Substitutions in a minibinder against a bacterial HMG box domain-containing protein

A tryptophan, one residue from the end of the target sequence, offered a broad aromatic face to an 80-residue, three-helix minibinder. The target was a bacterial HMG box domain-containing protein, possibly a single domain of it. All structures and outcomes described here were computed from a structural model and have not been verified by measurement.

Target sequence: MRLTVDEKTEQPTKVADEVWIATALLHREQPERKDFTIQEIQERAAREAMTETLRPGVYVHIVQHCVANRSPNPGRYRMLFATAPKTRRLFREGDTYDPERAGSKTRPDRKNVPGQYRDLIDWYDRDYRERRGSDDEDPILNLRGLGAELWRGIDPDEYVRRLREGWE

Starting binder sequence: NDGRTFEELFPELMAWLEDPEYLFLFEVFFMDNLEEFYRENGGDIDPEEYERALSRFVVRALRRFLRWIRRYDAERRRRQ

Structure prediction before any mutation:
Amino acid sequence: MRLTVDEKTEQPTKVADEVWIATALLHREQPERKDFTIQEIQERAAREAMTETLRPGVYVHIVQHCVANRSPNPGRYRMLFATAPKTRRLFREGDTYDPERAGSKTRPDRKNVPGQYRDLIDWYDRDYRERRGSDDEDPILNLRGLGAELWRGIDPDEYVRRLREGWE
Amino acid sequence: NDGRTFEELFPELMAWLEDPEYLFLFEVFFMDNLEEFYRENGGDIDPEEYERALSRFVVRALRRFLRWIRRYDAERRRRQ
Repeated sequence: MRLTVDEKTEQPTKVADEVWIATALLHREQPERKDFTIQEIQERAAREAMTETLRPGVYVHIVQHCVANRSPNPGRYRMLFATAPKTRRLFREGDTYDPERAGSKTRPDRKNVPGQYRDLIDWYDRDYRERRGSDDEDPILNLRGLGAELWRGIDPDEYVRRLREGWE
Repeated sequence: NDGRTFEELFPELMAWLEDPEYLFLFEVFFMDNLEEFYRENGGDIDPEEYERALSRFVVRALRRFLRWIRRYDAERRRRQ
């Protein structure tokens, strides 16, 4: 019991890896589902409790930093794929992605993943990454123009200006 | 409202975003603010410090948006 605190402190799981793990768990638990909502992924990460409290950066990674087919802002991982404005799945071989995300990670490095989750990397590499299907829809999602046709009659610049003024 | 944690803010946000108009407004708001946050906090910053700053940014942004959208929605309903 005289052993000691000279062990190096382990770093917490990277936020992008946490998001990937939560999404992979959902896929493996519900293999019949093609995608999951932002809320489902957020709640799955919360239940997994990889940190004492869920880090708010998880939300940003689910909606933006990890999403291969969104323009970077500025996170450029290719770990998730947006199937619709509110739904995501894991990125897989052959999916389209924003050219500015080229060369970026498509899944966590195995060594950075906690031991209890490393079989998810094996599952992904063996069973999911190369999956092809008739539902291989590749909609050209312009998330910056998300639902622009639904907001006709709204001046986005005026609206943003009013939001910023209301901050104060 | 200013004292709410992310866990308290997130469910309310998700409820508002069921409306496509509010989803659009939030998307524009949040992505613009995220871009600005990056300009102020990008570069050679310690990754853990960046994630903490991002966390504070997210909470602040959600508080501000939810405060605004409540007033916006109430005003719209009065004009019906």

That tryptophan, target Trp167, lay against binder Phe29 and formed a hydrophobic patch with target Trp151, Tyr159 and Leu163. The binder also covered target Pro56, Tyr59 and Val60, and made polar contacts with target Arg70, Asn73, Lys86 and Arg164.

E27A, N33T, Y38V and E48D, when placed in the starting design, shifted predicted binding very unfavorably. Binder Glu27 had formed a salt bridge with target Arg70, which alanine cannot do, and binder Tyr38 had rested on target Pro74, which valine may be too short to reach. The mutant could not be placed reliably on the target, so both explanations remained inferences.

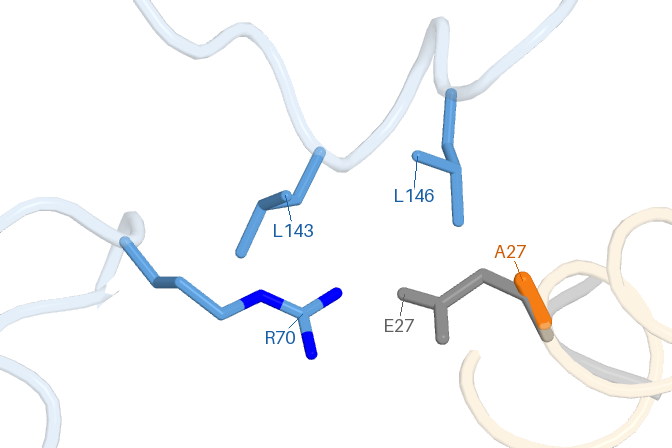
Binder E27A overlaid on the earlier pose near target Arg70, Leu143 and Leu146, with the old side chain gray, the new one orange and target residues blue. Dashes in these pictures mark polar contacts in a single prediction; the discussion ignores those that don't recur across predictions.

The F6L, E18K, L23K and F26Y mutant was predicted to be a far worse binder than the starting design, and its position was uncertain. Binder Phe6 and Phe26 had both met target Tyr59, while binder Leu23 and, marginally, Glu18 had touched target Lys86. Two new lysines near that positive charge may have been repelled, and the aromatic packing may also have suffered.

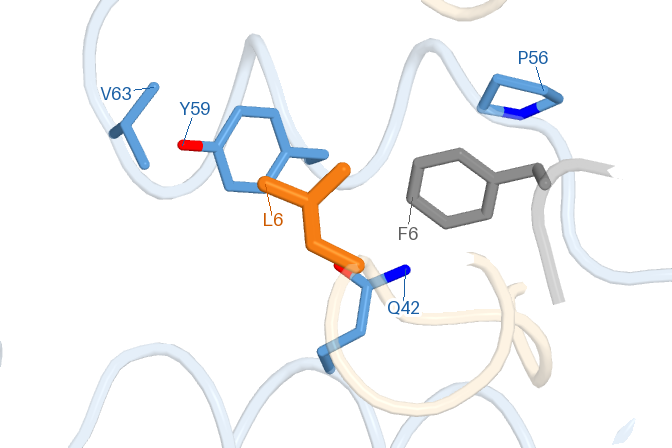
Binder F6L overlaid on the earlier pose near target Gln42, Pro56 and Tyr59.

On this prediction, F29V, Y38L, S55F and Y72L made binding much weaker, with no dependable pose. Binder Phe29 had covered target Leu163 and Trp167, and binder Ser55 had sat against target Pro56. Valine probably left a gap at the first site, whereas phenylalanine may have crowded the second.

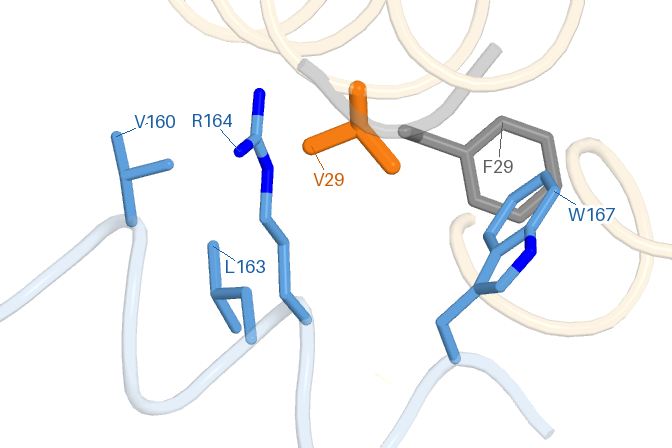
Binder F29V beside target Val160, Leu163, Arg164 and Trp167.

Given E27F and W68F, the mutant was expected to fall far short of the starting design in binding, and its contacts could not be assigned. It lacked the carboxylate that had paired with target Arg70, and had a smaller ring where binder Trp68 had met target Tyr159 and Leu163. Either change could have been responsible.

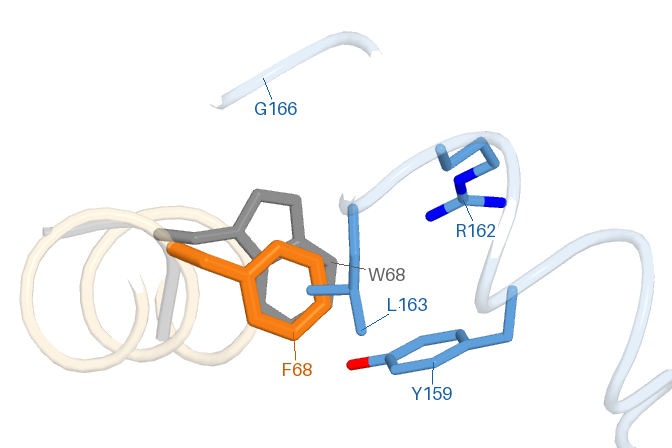
Binder W68F overlaid on the earlier pose near target Tyr159, Arg162 and Leu163.

Bearing E7Q, L25S, V59A and R71Q, the binder was modelled to bind much less strongly, without a well-defined position. Binder Leu25 had lain against target Tyr159, and binder Val59 against target Pro56. Shortening both presumably removed nonpolar contact from two separate parts of the interface.

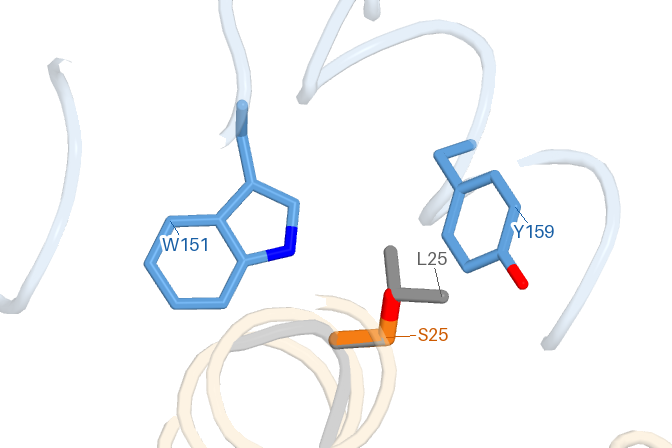
Binder L25S overlaid on the earlier pose near target Trp151 and Tyr159.

When edited by L23V, Y38F and S55W, the binder was predicted to bind far less strongly, and no trustworthy complex emerged. The original residues had contacted target Lys86 and Leu146, Pro74, and Pro56, respectively. This second setback with a large ring at binder position 55 suggested limited room beside target Pro56, although neither mutant isolated that change.

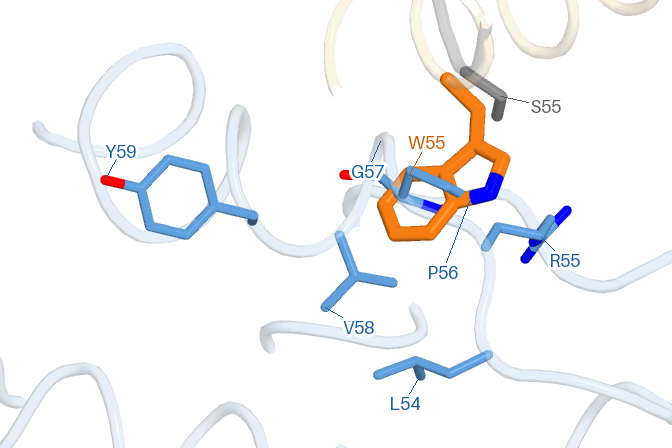
Binder S55W overlaid on the earlier pose near target Arg55, Pro56 and Gly57.

L23F, M31D, I45Y and W68Y, when placed in the starting design, shifted computed binding favorably. Binder Met31 had leaned on target Gln64; Asp31 instead formed a salt bridge with target Arg70 and kept the backbone hydrogen bond to target Asn73. An acid plausibly suited this polar loop better. Binder Phe23 met target Pro85 and Lys86, binder Tyr68 preserved the contacts of the tryptophan it replaced, and binder Tyr45 made no lasting contact. The unchanged binder Tyr38 gained packing and a hydrogen bond with target His65. All four substitutions were carried forward as the best design so far, with their separate contributions unresolved.

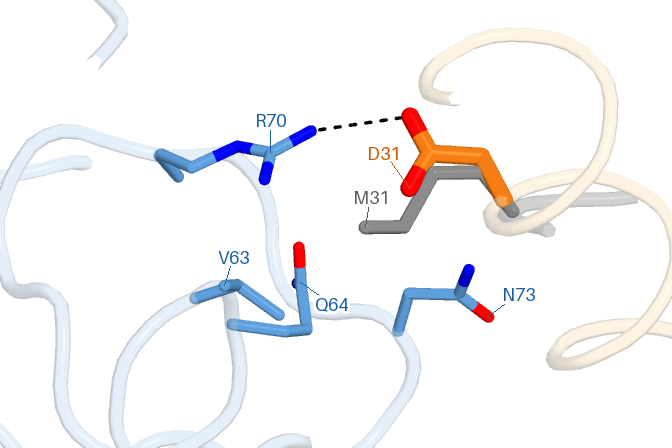
Binder M31D beside target Gln64, Arg70 and Asn73.

The L17V, E35G and Y72F mutant was a far worse predicted binder than the best design so far, and could not be positioned with confidence. Binder Leu17 had hydrogen-bonded through its backbone to target Lys86, while the other two residues had only grazed the target. These contacts explained little, but glycine and valine both favor helices less than the residues they replaced.

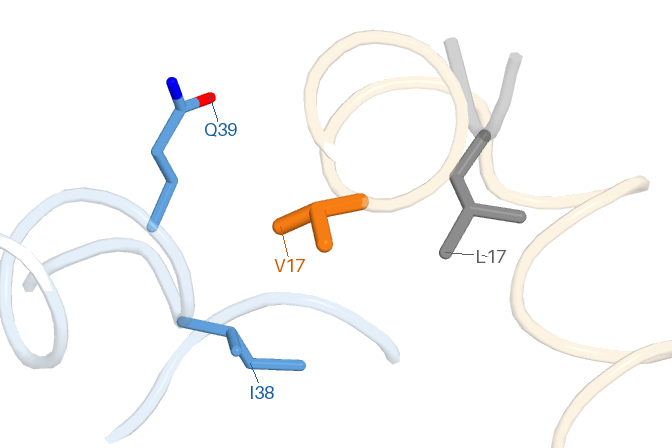
Binder L17V overlaid on the earlier pose near target Ile38 and Gln39.

In the model, F29Y and R52E made binding much stronger, and both were carried forward. Binder Phe29 had touched target Leu163 and Trp167, whereas Tyr29 retained only Trp167, and binder Glu52, like the arginine before it, had no stable partner. The new contacts lay elsewhere: binder Pro47 met target His65, and binder Glu48 formed a salt bridge with target Lys14. The added hydroxyl or the charge reversal may therefore have acted indirectly.

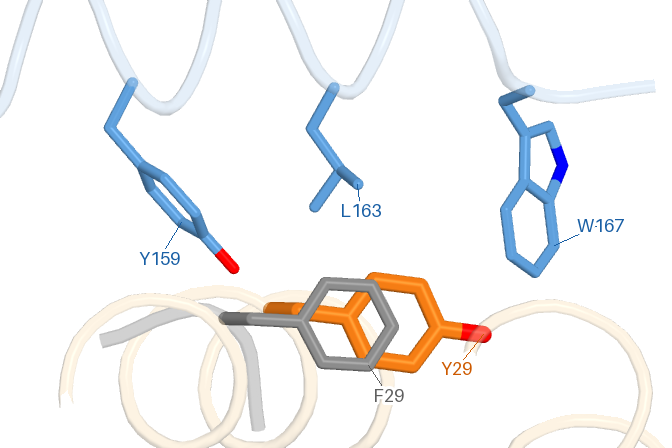
Binder F29Y beside target Tyr159, Leu163 and Trp167.

Given F24T, Y29M and R67H, binding was expected to fall far below that of the best design so far. Binder Phe24 had nestled among target Leu150, Trp151, Ile154, Pro156 and Tyr159, but Thr24 merely brushed target Ile140 and Leu143. Binder Met29 did not hold target Trp167, and binder position 67 stayed out of contact. The binder shifted, losing its salt bridges to target Arg70 and Lys14, which suggested that one or both rings had anchored it.

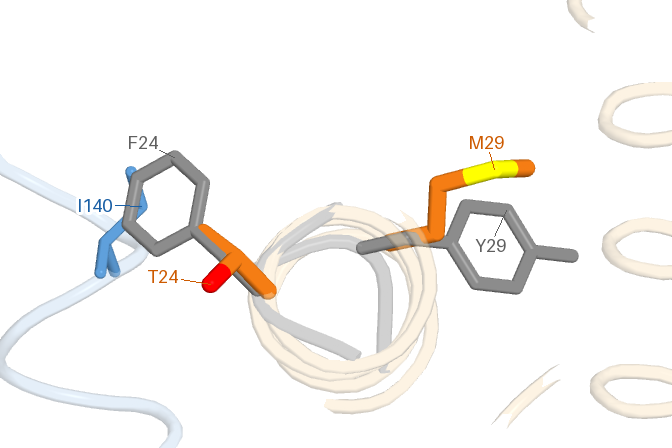
Binder F24T and Y29M with target Ile140, the earlier binder overlaid on the new pose.

Bearing L17D, F24V, E48W and E51L, the binder had much lower predicted affinity and no reliable placement. Besides giving up the Phe24 ring, it lacked the acids at positions 48 and 51 that had paired with target Lys14 and Arg55. Hydrophobic replacements were probably poor partners for these charged residues.

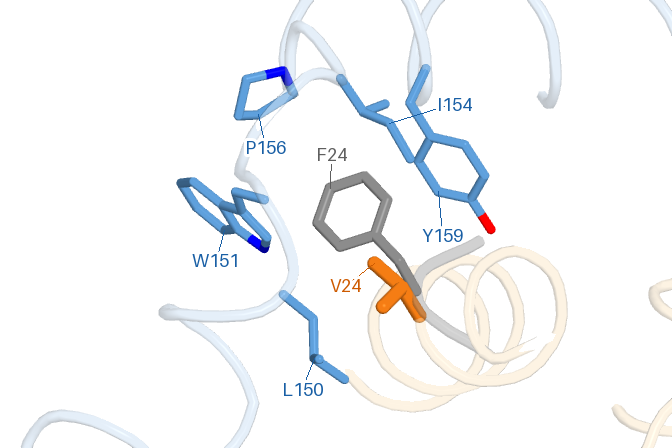
Binder F24V overlaid on the earlier pose near target Leu150, Trp151, Ile154 and Tyr159.

Once edited by D31M, Y38I, E48D and R64K, the binder was computed to bind less strongly. Binder Met31 traded the salt bridge with target Arg70 for packing against Val63 and Gln64, and binder Ile38 kept target Pro74 but lost His65. Binder Asp48 hydrogen-bonded to target His61, Tyr77 and nearby backbone but no longer formed a salt bridge with Lys14, while binder Lys64 remained on target Trp167. The new contacts apparently did not offset the losses.

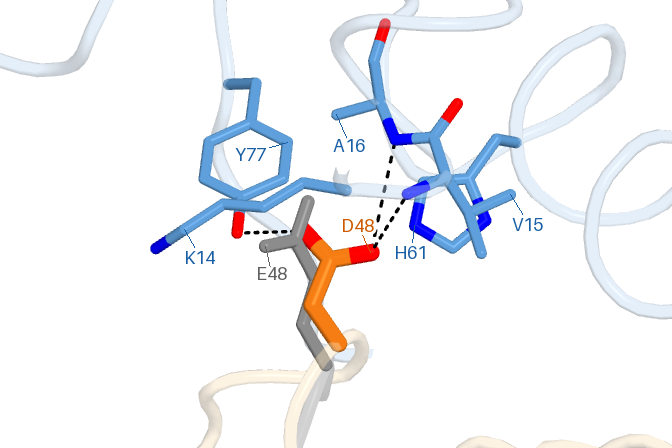
Binder E48D beside target Lys14, Val15, Ala16, His61 and Tyr77.

M14E and N41H, when placed in the best design so far, shifted predicted binding very unfavorably and left the pose undetermined. Binder Met14 had rested against target Gln39, whereas binder Asn41 had made no persistent contact. Putting a charge at the packed position was thus the likelier cause, though it was not tested alone.

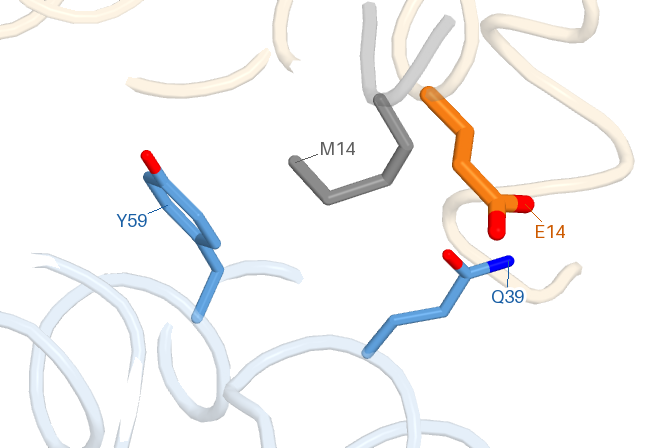
Binder M14E overlaid on the earlier pose near target Gln39 and Tyr59.

The Y29F, E48D and Y68F mutant was modelled as a worse binder than the best design so far. Binder Phe29 contacted target Leu163 instead of Trp167, and binder Phe68 kept target Leu163 but lost Gly166. Binder Asp48 again hydrogen-bonded to target His61 and Tyr77 without pairing with Lys14. The missing hydroxyls or the shorter acid could have accounted for the decline.

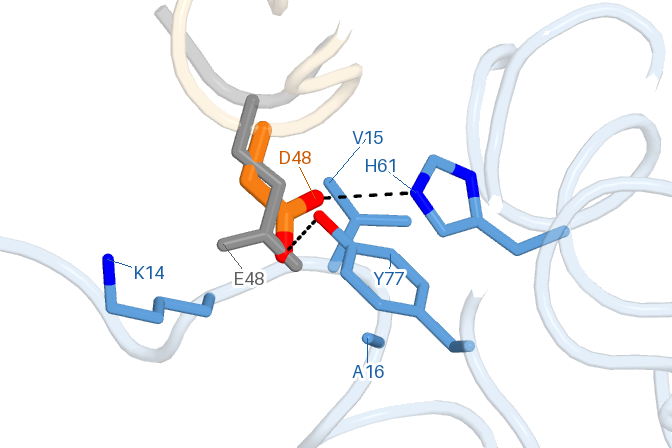
Binder E48D among target Lys14, Val15, His61 and Tyr77.

On this prediction, N1Q, P11E and E35R made binding stronger, and all three were kept. Binder Glu35 had scarcely reached target Asn73, whereas Arg35 lay against it. Binder positions 1 and 11 remained out of contact, although replacing proline may have steadied the first helix. Binder Asp31 gained a hydrogen bond to target Asn73, binder Glu48 gained one to the backbone of target Val15, and binder Asp32 met target Val160. These gains apparently outweighed the loss of the salt bridges made by binder Asp31 and Glu48 and of a hydrogen bond from binder Glu7 to the target Leu54 backbone.

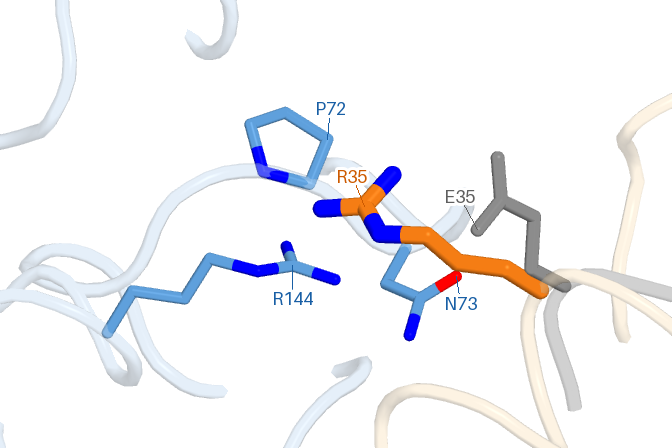
Binder E35R with target Pro72, Asn73 and Arg144.

This mutant was the best design overall and was predicted to bind far better than the start. It carried N1Q, P11E, L23F, F29Y, M31D, E35R, I45Y, R52E and W68Y.

Final binder sequence: QDGRTFEELFEELMAWLEDPEYFFLFEVYFDDNLREFYRENGGDYDPEEYEEALSRFVVRALRRFLRYIRRYDAERRRRQ

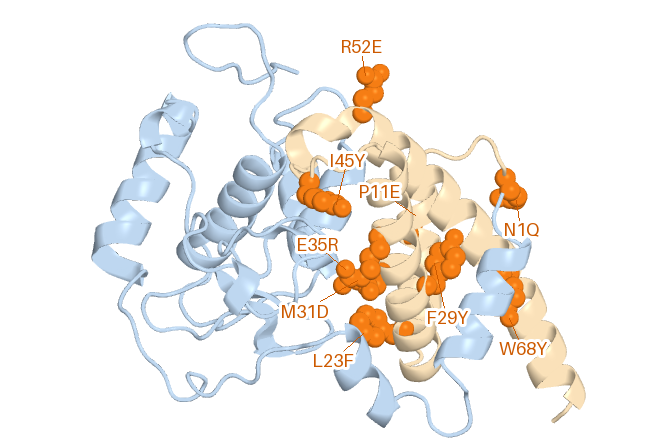
The final complex, with the target pale blue, the binder pale orange and side chains differing from the start as orange spheres.

Because substitutions always came in groups, preferences at single positions remained inferences. The predictions favored aromatic binder residues on the target's hydrophobic surfaces: Phe24 on Leu150 and Trp151, Tyr29 on Leu163 and Trp167, Tyr68 on Leu163, and Phe10, Phe26 and Phe30 around Tyr59. At the target's polar edges, they favored binder Glu27 opposite Arg70, binder Asp31 and Arg35 beside Asn73, binder Tyr38 hydrogen-bonded to His65, and binder Glu48 reaching His61 and the backbone of Val15 and Ala16. The acids at binder positions 31 and 48 could evidently serve through hydrogen bonds without salt bridges. The predictions disfavored mutants that removed the rings at binder positions 24, 29 or 38, lost the charge at 27, shortened the nonpolar residues at 25 and 59, placed a bulky ring at 55, or introduced charge at the packed positions 14 and 23.